# Minibinder substitutions against the PTS system glucose-specific EIIA component

Target, the PTS system glucose-specific EIIA component from Chromobacteriaceae: MSSITLVAPFSGSVVALANVPDPVFSGLMMGDGLGLNPTSNTLIAPCDGTITQVARTGHALTLTAANGAEVLMHIGIDTVKLNGQGFKPLVRQGQQVKKGDKLIDVDFAGIKGKVPSLTSVVVIANSDEYTLSAKATGSLSAGQSAFMTVTSR

Starting minibinder: MKKKKKKKRLLEILKKLAEVTKDKETFYDYVIIAIGIFFDADEEEVEEELKKLPGESSKEYIKIEDLVKVVDHLV

Predicted starting complex, target first:
């Protein structure tokens, strides 16, 4: 049994996953987790791990943590439709990262109003194999605030 | 996780995604992500297989048997 604590990947305010305005996420279809309304512009690594996917359009990526948790970070809602506009990936598939490393620069000001929501999510895609605890509330600081604890069962 | 168990779990996810997706583009966003998580598949290869799927209506273009074929080809 091993446990990791994710730090906030953006500064911003927490949104319970059930309140994310996308039924794919609020219905737990991509895993259990937590949402965040961002106030900073760089997605950072919430834990050490290996980048397993970077979406072609830069709006999402996945990271495999040391305990095998598949951490999916999806920026905004319907942001795939921007075809990469406003997203600059700073990492590539296969790259090892440390907590706090910069992953994606996002021009939130430039994409605001072009998608239904900037609410972003962090979900554990294989969450059936894990216990999620200590989900944060309120306002968080990227790289400093505890976000959520992920423990293998 | 065994490949057979990963495939079964993936298909359950894809079936649920098909029930709630509002259009083909957002559906494929999530399908590509899910396949990559379970099978480390190349995104371009996944996109090529998804383009072979028939239909354009938001819910009627997604048939479970077609999704099974995509998964079987990629994994």
């Amino acid at each position: 049994m091993s446990s990791i604590t994710l730090v906030a990947p953006f500064s911003g305010s927490v949104v319970a996953l059930a309140n994310v305005p996308d039924p794919v996420f609020s219905g737990l279809m991509m895993g259990d987790g937590l949402g965040l309304n961002p106030t900073s512009n760089t997605l950072i690594a919430p834990c050490d791990g290996t980048i397993t996917q970077v979406a072609r359009t830069g709006h999402a990526l996945t990271l495999t943590a040391a305990n095998g948790a598949e951490v999916l970070m999806h920026i905004g809602i319907d942001t795939v439709k921007l075809n990469g506009q406003g997203f600059k990936p700073l990492v590539r598939q296969g790259q090892q990262v440390k907590k706090g490393d910069k992953l994606i620069d996002v021009d939130f000001a430039g994409i605001k109003g072009k998608v239904p929501s900037l609410t972003s999510v962090v979900v554990i895609a294989n969450s059936d194999e894990y216990t999620l605890s200590a989900k944060a509330t309120g306002s968080l600081s990227a790289g400093q605030s505890a976000f959520m604890t992920v423990t293998s069962r | 996780m065994k490949k057979k168990k990963k495939k079964k779990r993936l298909l359950e996810i894809l079936k649920k995604l098909a029930e709630v997706t509002k259009d083909k583009e957002t559906f494929y966003d999530y399908v590509i992500i899910a396949i990559g998580i379970f099978f480390d598949a190349d995104e371009e290869e996944v996109e090529e297989e998804l383009k072979k799927l028939p239909g354009e209506s938001s819910k009627e273009y997604i048939k479970i048997e077609d999704l099974v074929k995509v998964v079987d080809h990629l994994v």

All structures and outcomes here came from computational prediction, and none was measured at the bench.

## Design 1: T26V

T26V ranked far lower than the starting binder, which served as the first reference. Binder T26, in helix 2, had only grazed target D78 and K81, and with valine no reliable pose emerged. Valine has nearly the shape of threonine but lacks its hydroxyl, so a polar group may have mattered beside these charged residues. Such light contacts did not explain the size of the drop.

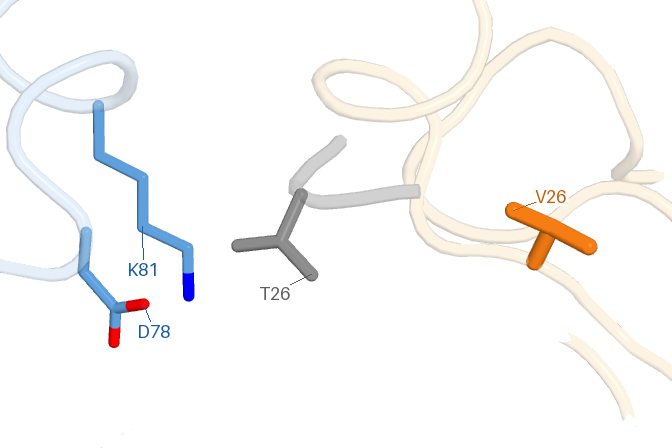
T26V laid onto the earlier design's pose near target D78 and K81, with the old side chain in gray, the new one in orange and target residues in blue. These views use one predicted model apiece and draw its polar contacts as dashes; the text follows the consensus of the predictions, so the two can differ.

## Design 2: V20Y

With V20Y, the modelled interaction got stronger. Binder position 20, in helix 1, rested against target M29 both before and after the substitution. Aromatic rings pair well with the flexible, sulfur-containing side chain of methionine, and tyrosine probably covered it more fully than valine had. This design became the reference.

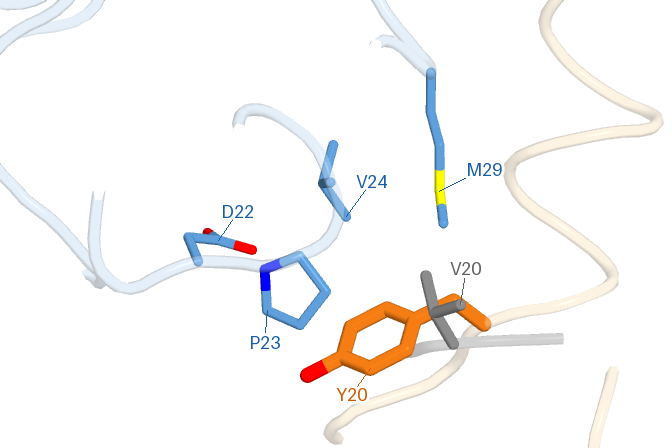
V20Y with target D22, P23, V24 and M29.

## Design 3: E56P

E56P ranked better and was carried forward alongside Y20 as the new reference. Neither glutamate nor proline at this binder loop position made a lasting contact with the target, and elsewhere a backbone hydrogen bond between binder I32 and target Q53 disappeared. The contacts therefore did not account for the gain. Proline restricts the backbone and may have steadied the loop.

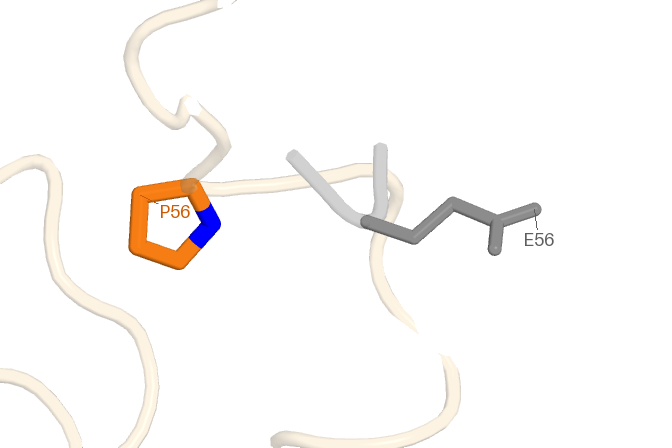
E56P, with the old binder laid onto the new pose and no target residue close enough to draw.

## Design 4: E43V

The E43V design was expected to be a much weaker binder than the reference and was set aside. Binder E43, in helix 3, had lain against target R56 and hydrogen-bonded to its backbone, whereas valine only brushed target Q53. A short nonpolar side chain has neither the reach nor the hydrogen-bond acceptors of glutamate, which probably cost the binder this hold. New packing between binder F38 and target A125 did not compensate, nor did the loss of a close like-charge pairing between binder E12 and target D128.

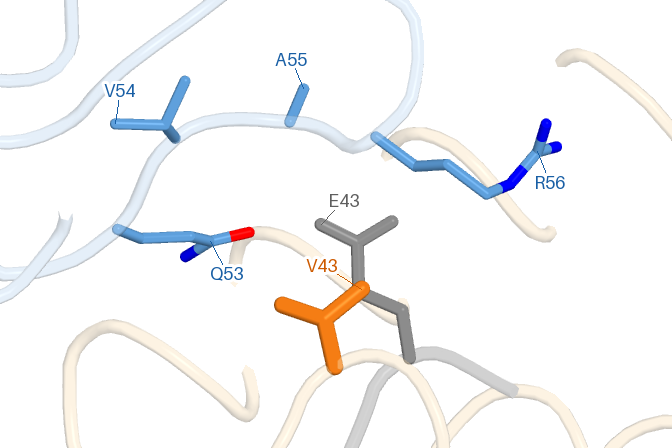
E43V with target Q53, V54, A55 and R56.

## Design 5: E44D

E44D left the ranking essentially unchanged, so the reference kept E44. At this position in binder helix 3, both glutamate and aspartate formed a salt bridge with target R56. The long, flexible arginine could apparently meet a carboxylate on either length of side chain.

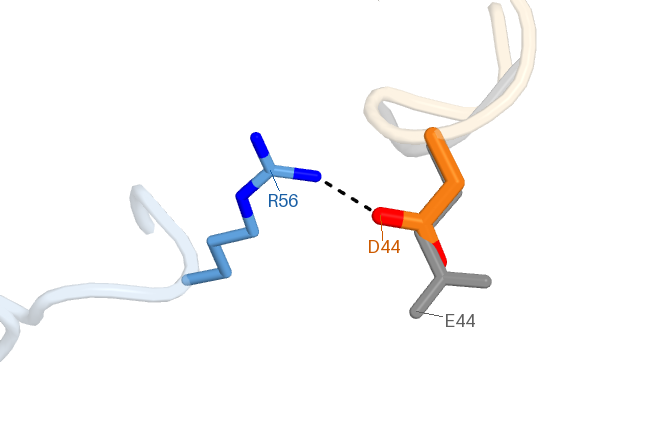
E44D with target R56.

## Design 6: I62V

I62V ranked level with the reference and was not adopted. Neither residue at this binder loop position touched the target consistently. Removing one carbon from a hydrophobic side chain away from the interface seemed to matter little.

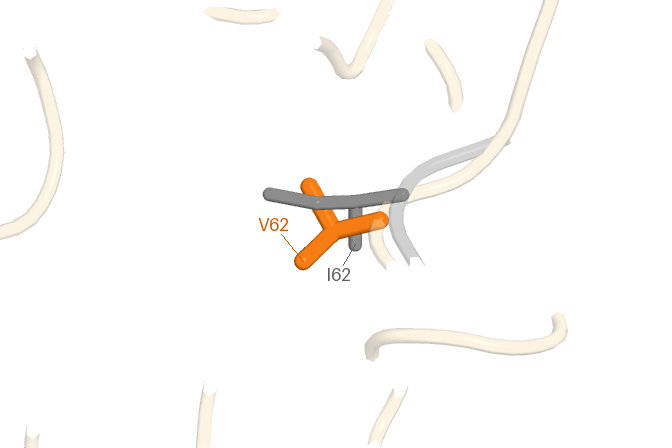
I62V, with no target residue near enough to be shown.

## Design 7: A41V

The modelled interaction stayed about the same with A41V, and the reference retained alanine. Binder position 41 lay in the loop before helix 3. The extra bulk of valine was tolerated there, but like alanine it found no regular partner on the target.

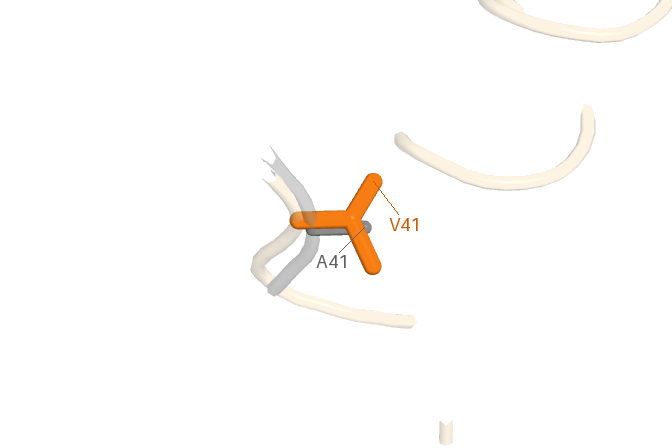
A41V, with no target residue within drawing range.

## Design 8: K52Q

K52Q made no appreciable difference to the ranking and was not kept. The substitution removed a positive charge from binder helix 3 while leaving the position polar. Neither side chain engaged the target steadily, so that charge probably contributed little to the interface.

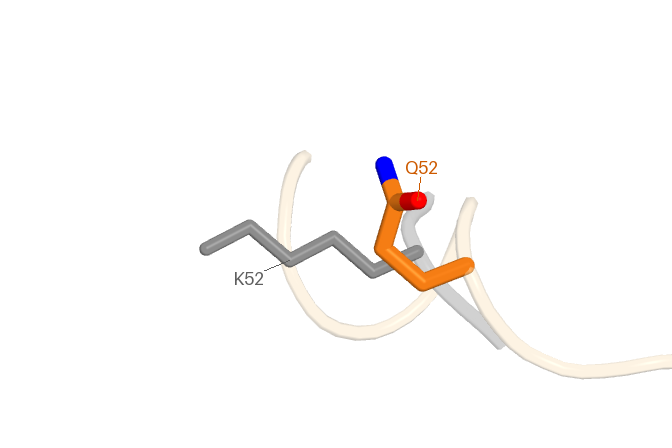
K52Q, with no target residue close enough to appear.

## Design 9: D29L

With D29L, the modelled interaction got much weaker, and the reference stood. Binder D29, in helix 2, had hydrogen-bonded to target H59 and H74 while packing against target H59 and V80. Leucine, which cannot make those side-chain bonds, lay against target V80 and N83 in a shifted pose.

The binder also lost the salt bridge from its D23 to target K81 and the contact of its L17 with target M30, which binder I13 now touched. The histidine pair likely needed a polar partner, and that pairing seemed to help position the whole binder.

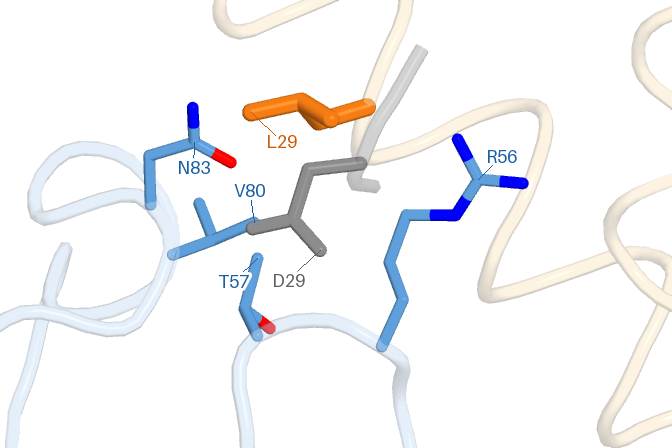
D29L, with the old binder laid onto the new pose and target R56, T57, V80 and N83 drawn.

## Design 10: A34P

A34P ranked far worse than the reference and was dropped. In binder helix 2, A34 had been just within reach of target M30. Proline made fuller contact with it, but binder T26 lost its packing on target D78 and binder D40 its hydrogen bond to target Q93. Proline lacks the backbone NH that a helix needs, so it may have distorted this central part of the interface.

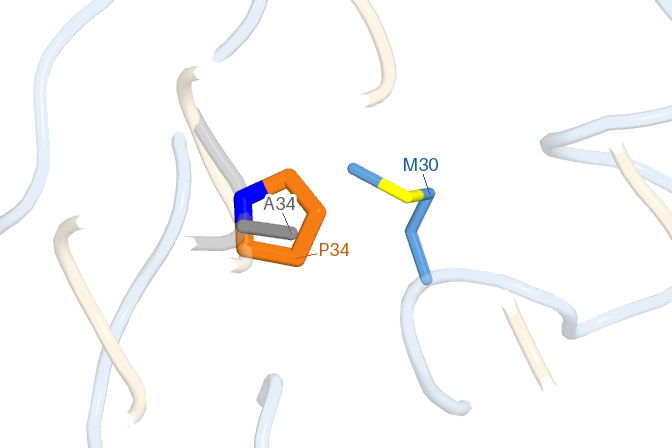
A34P with target M30.

## Design 11: Y30E

The Y30E design ranked far lower, leaving the reference unchanged. Binder Y30, in helix 2, had packed against target V24 and F25 and hydrogen-bonded to target D22. With glutamate, the binder could not be placed with confidence. The substitution removed a ring from a hydrophobic patch and put a negative charge near an aspartate, and both effects probably contributed.

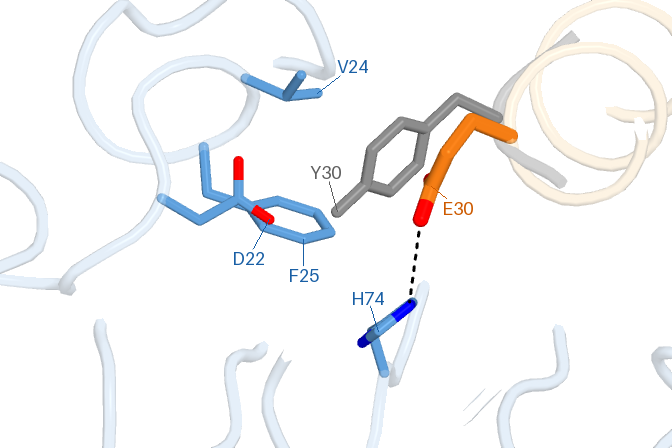
Y30E with target D22, V24, F25 and H74.

## Design 12: Y20F

Y20F ranked about as well as the reference, which kept its tyrosine. Phenylalanine at binder position 20 lay against target M29 just as tyrosine had. Since the two differ only by a hydroxyl, the earlier gain over valine most likely came from the ring.

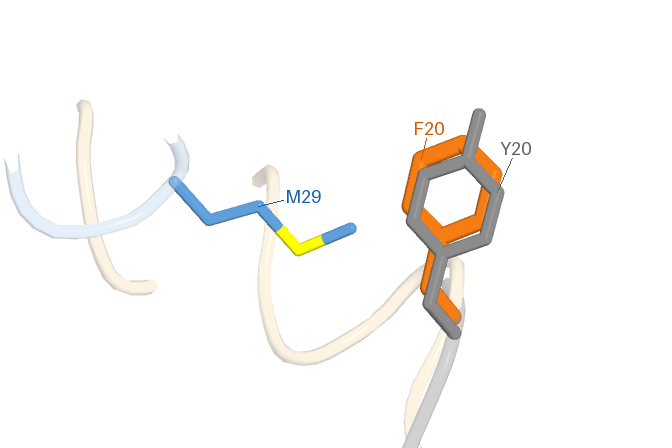
Y20F with target M29.

## Design 13: A34I

A34I was expected to be a far weaker binder and was not carried forward. Isoleucine turned alanine's marginal contact with target M30 into real packing, and binder Y30 also reached that methionine. However, binder K16 came away from target M29, and binder T26 from target D78. As with proline, closer contact here came with losses elsewhere, suggesting that a larger residue disturbed the seating of helix 2.

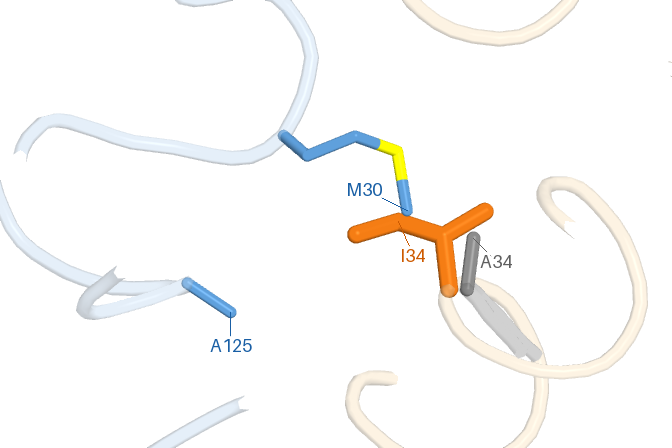
A34I with target M30 and A125.

## Design 14: Y20D

Y20D ranked worse, so the reference again kept tyrosine. Aspartate at binder position 20 still touched target M29, while binder T26 lost its contact with target D78. A small charged side chain is a poor cover for methionine. Together with the valine and phenylalanine results, this pointed to a preference for a broad aromatic surface.

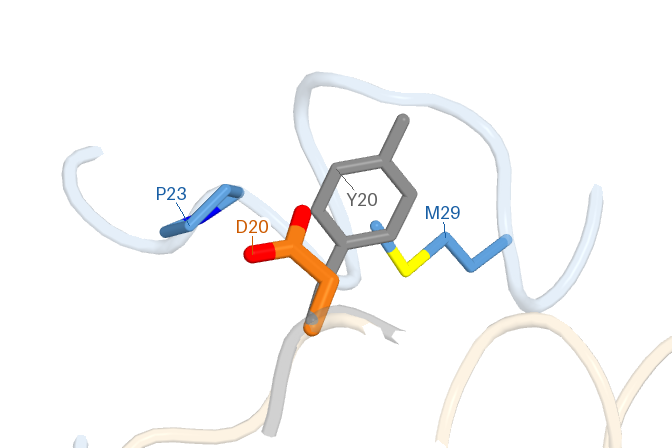
Y20D with target P23 and M29.

## Design 15: I33M

The modelled interaction got weaker with I33M, and the substitution was not retained. Binder I33, in helix 2, had packed against target M30 and L72 and made a backbone hydrogen bond with target Q53. Methionine kept target L72 and reached target A60 and H74, but gave up both the M30 contact and the hydrogen bond. Binder I37 also came to touch target L72. The compact, branched isoleucine probably fitted this site better than a longer, more flexible chain.

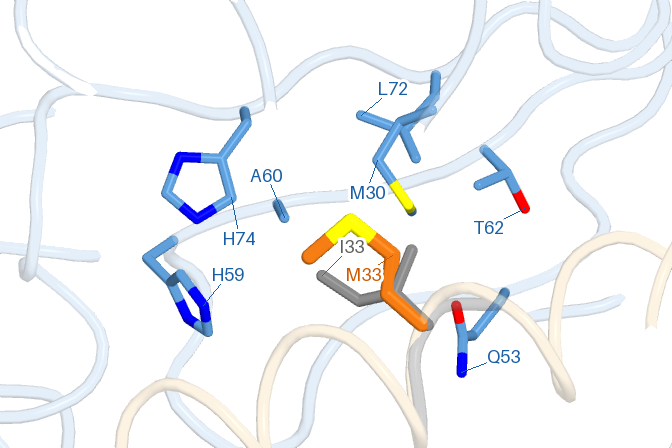
I33M with target M30, Q53, H59, A60, T62, L72 and H74.

## Design 16: A34Y

A34Y ranked below the reference and was set aside. Tyrosine packed against target M30, where alanine had hardly made contact. Binder Y20 gained target P23, and binder F38 gained target A125 and N126. In exchange, binder L17 left target M30 and binder D40 lost its hydrogen bond to target Q93.

All three replacements for alanine thus rearranged contacts beyond position 34. Tyrosine was the largest yet did the least harm, so size alone did not explain the penalties.

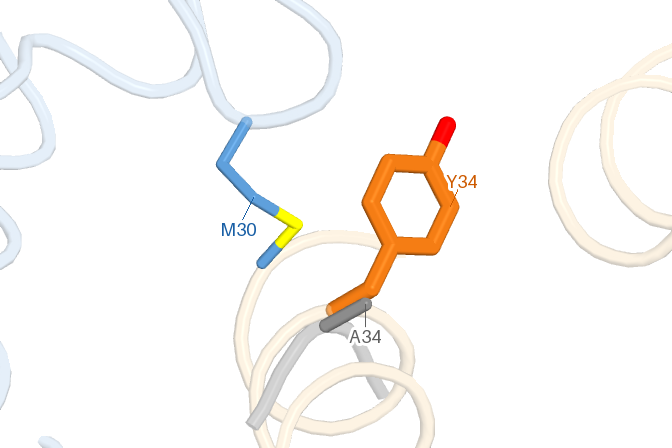
A34Y with target M30.

## Design 17: E43T

The E43T design was expected to be a weaker binder, and the reference was unchanged. Threonine in binder helix 3 made no lasting target contact, giving up glutamate's packing on target R56 and the hydrogen bond to its backbone. Although polar, threonine was probably too short to take over that role.

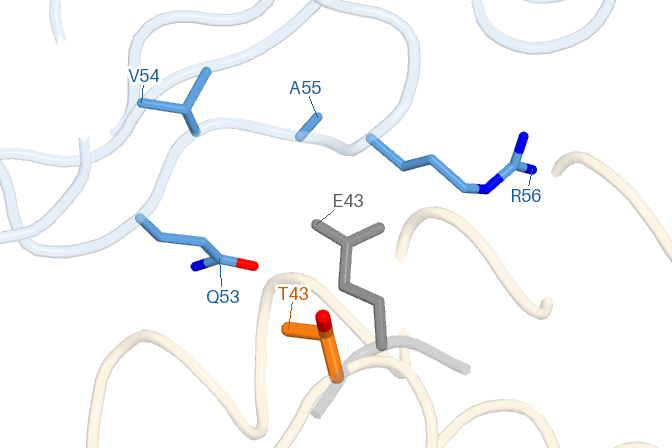
E43T with target Q53, V54, A55 and R56.

## Design 18: E43I

E43I ranked lower than the reference and was not adopted. Isoleucine likewise lost both interactions with target R56 and formed no steady new ones. All three replacements at binder position 43 were uncharged and branched near the backbone, so glutamate's reach, charge and better helix compatibility could each have mattered. The contacts did not show why valine fared worst.

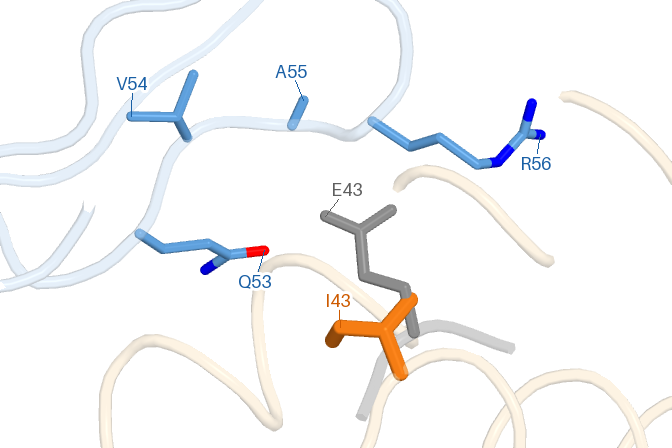
E43I with target Q53, V54, A55 and R56.

## The resulting binder

The best design overall was design 3, which carried V20Y and E56P. It ranked far higher than the starting binder, and its interface was predicted with confidence.

Final minibinder: MKKKKKKKRLLEILKKLAEYTKDKETFYDYVIIAIGIFFDADEEEVEEELKKLPGPSSKEYIKIEDLVKVVDHLV

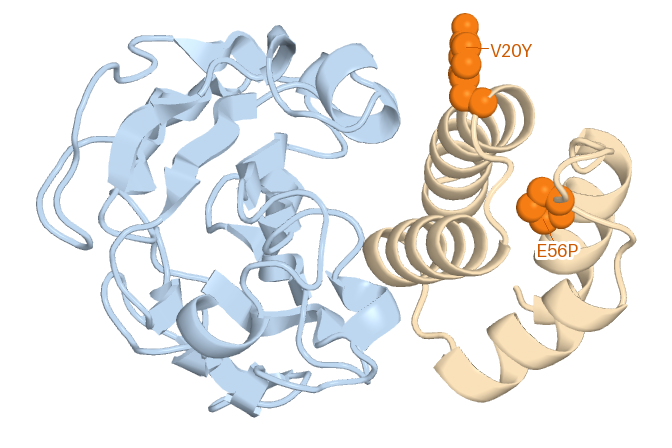
The whole final complex, with the target in pale blue, the binder in pale orange and the side chains that differ from the start as orange spheres.

## What the predictions favored

In binder helix 2, the predictions favored an aspartate at position 29 for target H59 and H74, and a tyrosine at 30 for target D22, V24 and F25. They preferred isoleucine to methionine at 33, against target M30 and L72, and threonine to valine at 26, beside target D78. Alanine outranked every alternative tried at 34.

On the flanks, they favored an aromatic ring at binder position 20 over target M29, and acidic residues around target R56: glutamate at 43, and glutamate or aspartate at 44. Proline at 56 helped without a steady target contact. Binder L17 and I37 supplied further packing, and binder R9, D23 and E47 formed salt bridges with target D128, K81 and R56 respectively, but none of these was varied.

The changes to avoid were nonpolar residues in place of the polar ones at binder positions 26, 29 and 43, threonine at 43, negative charge at 20 or 30, and proline or added bulk at 34. Extra hydrophobic contact was not rewarded when existing interactions were lost along with it.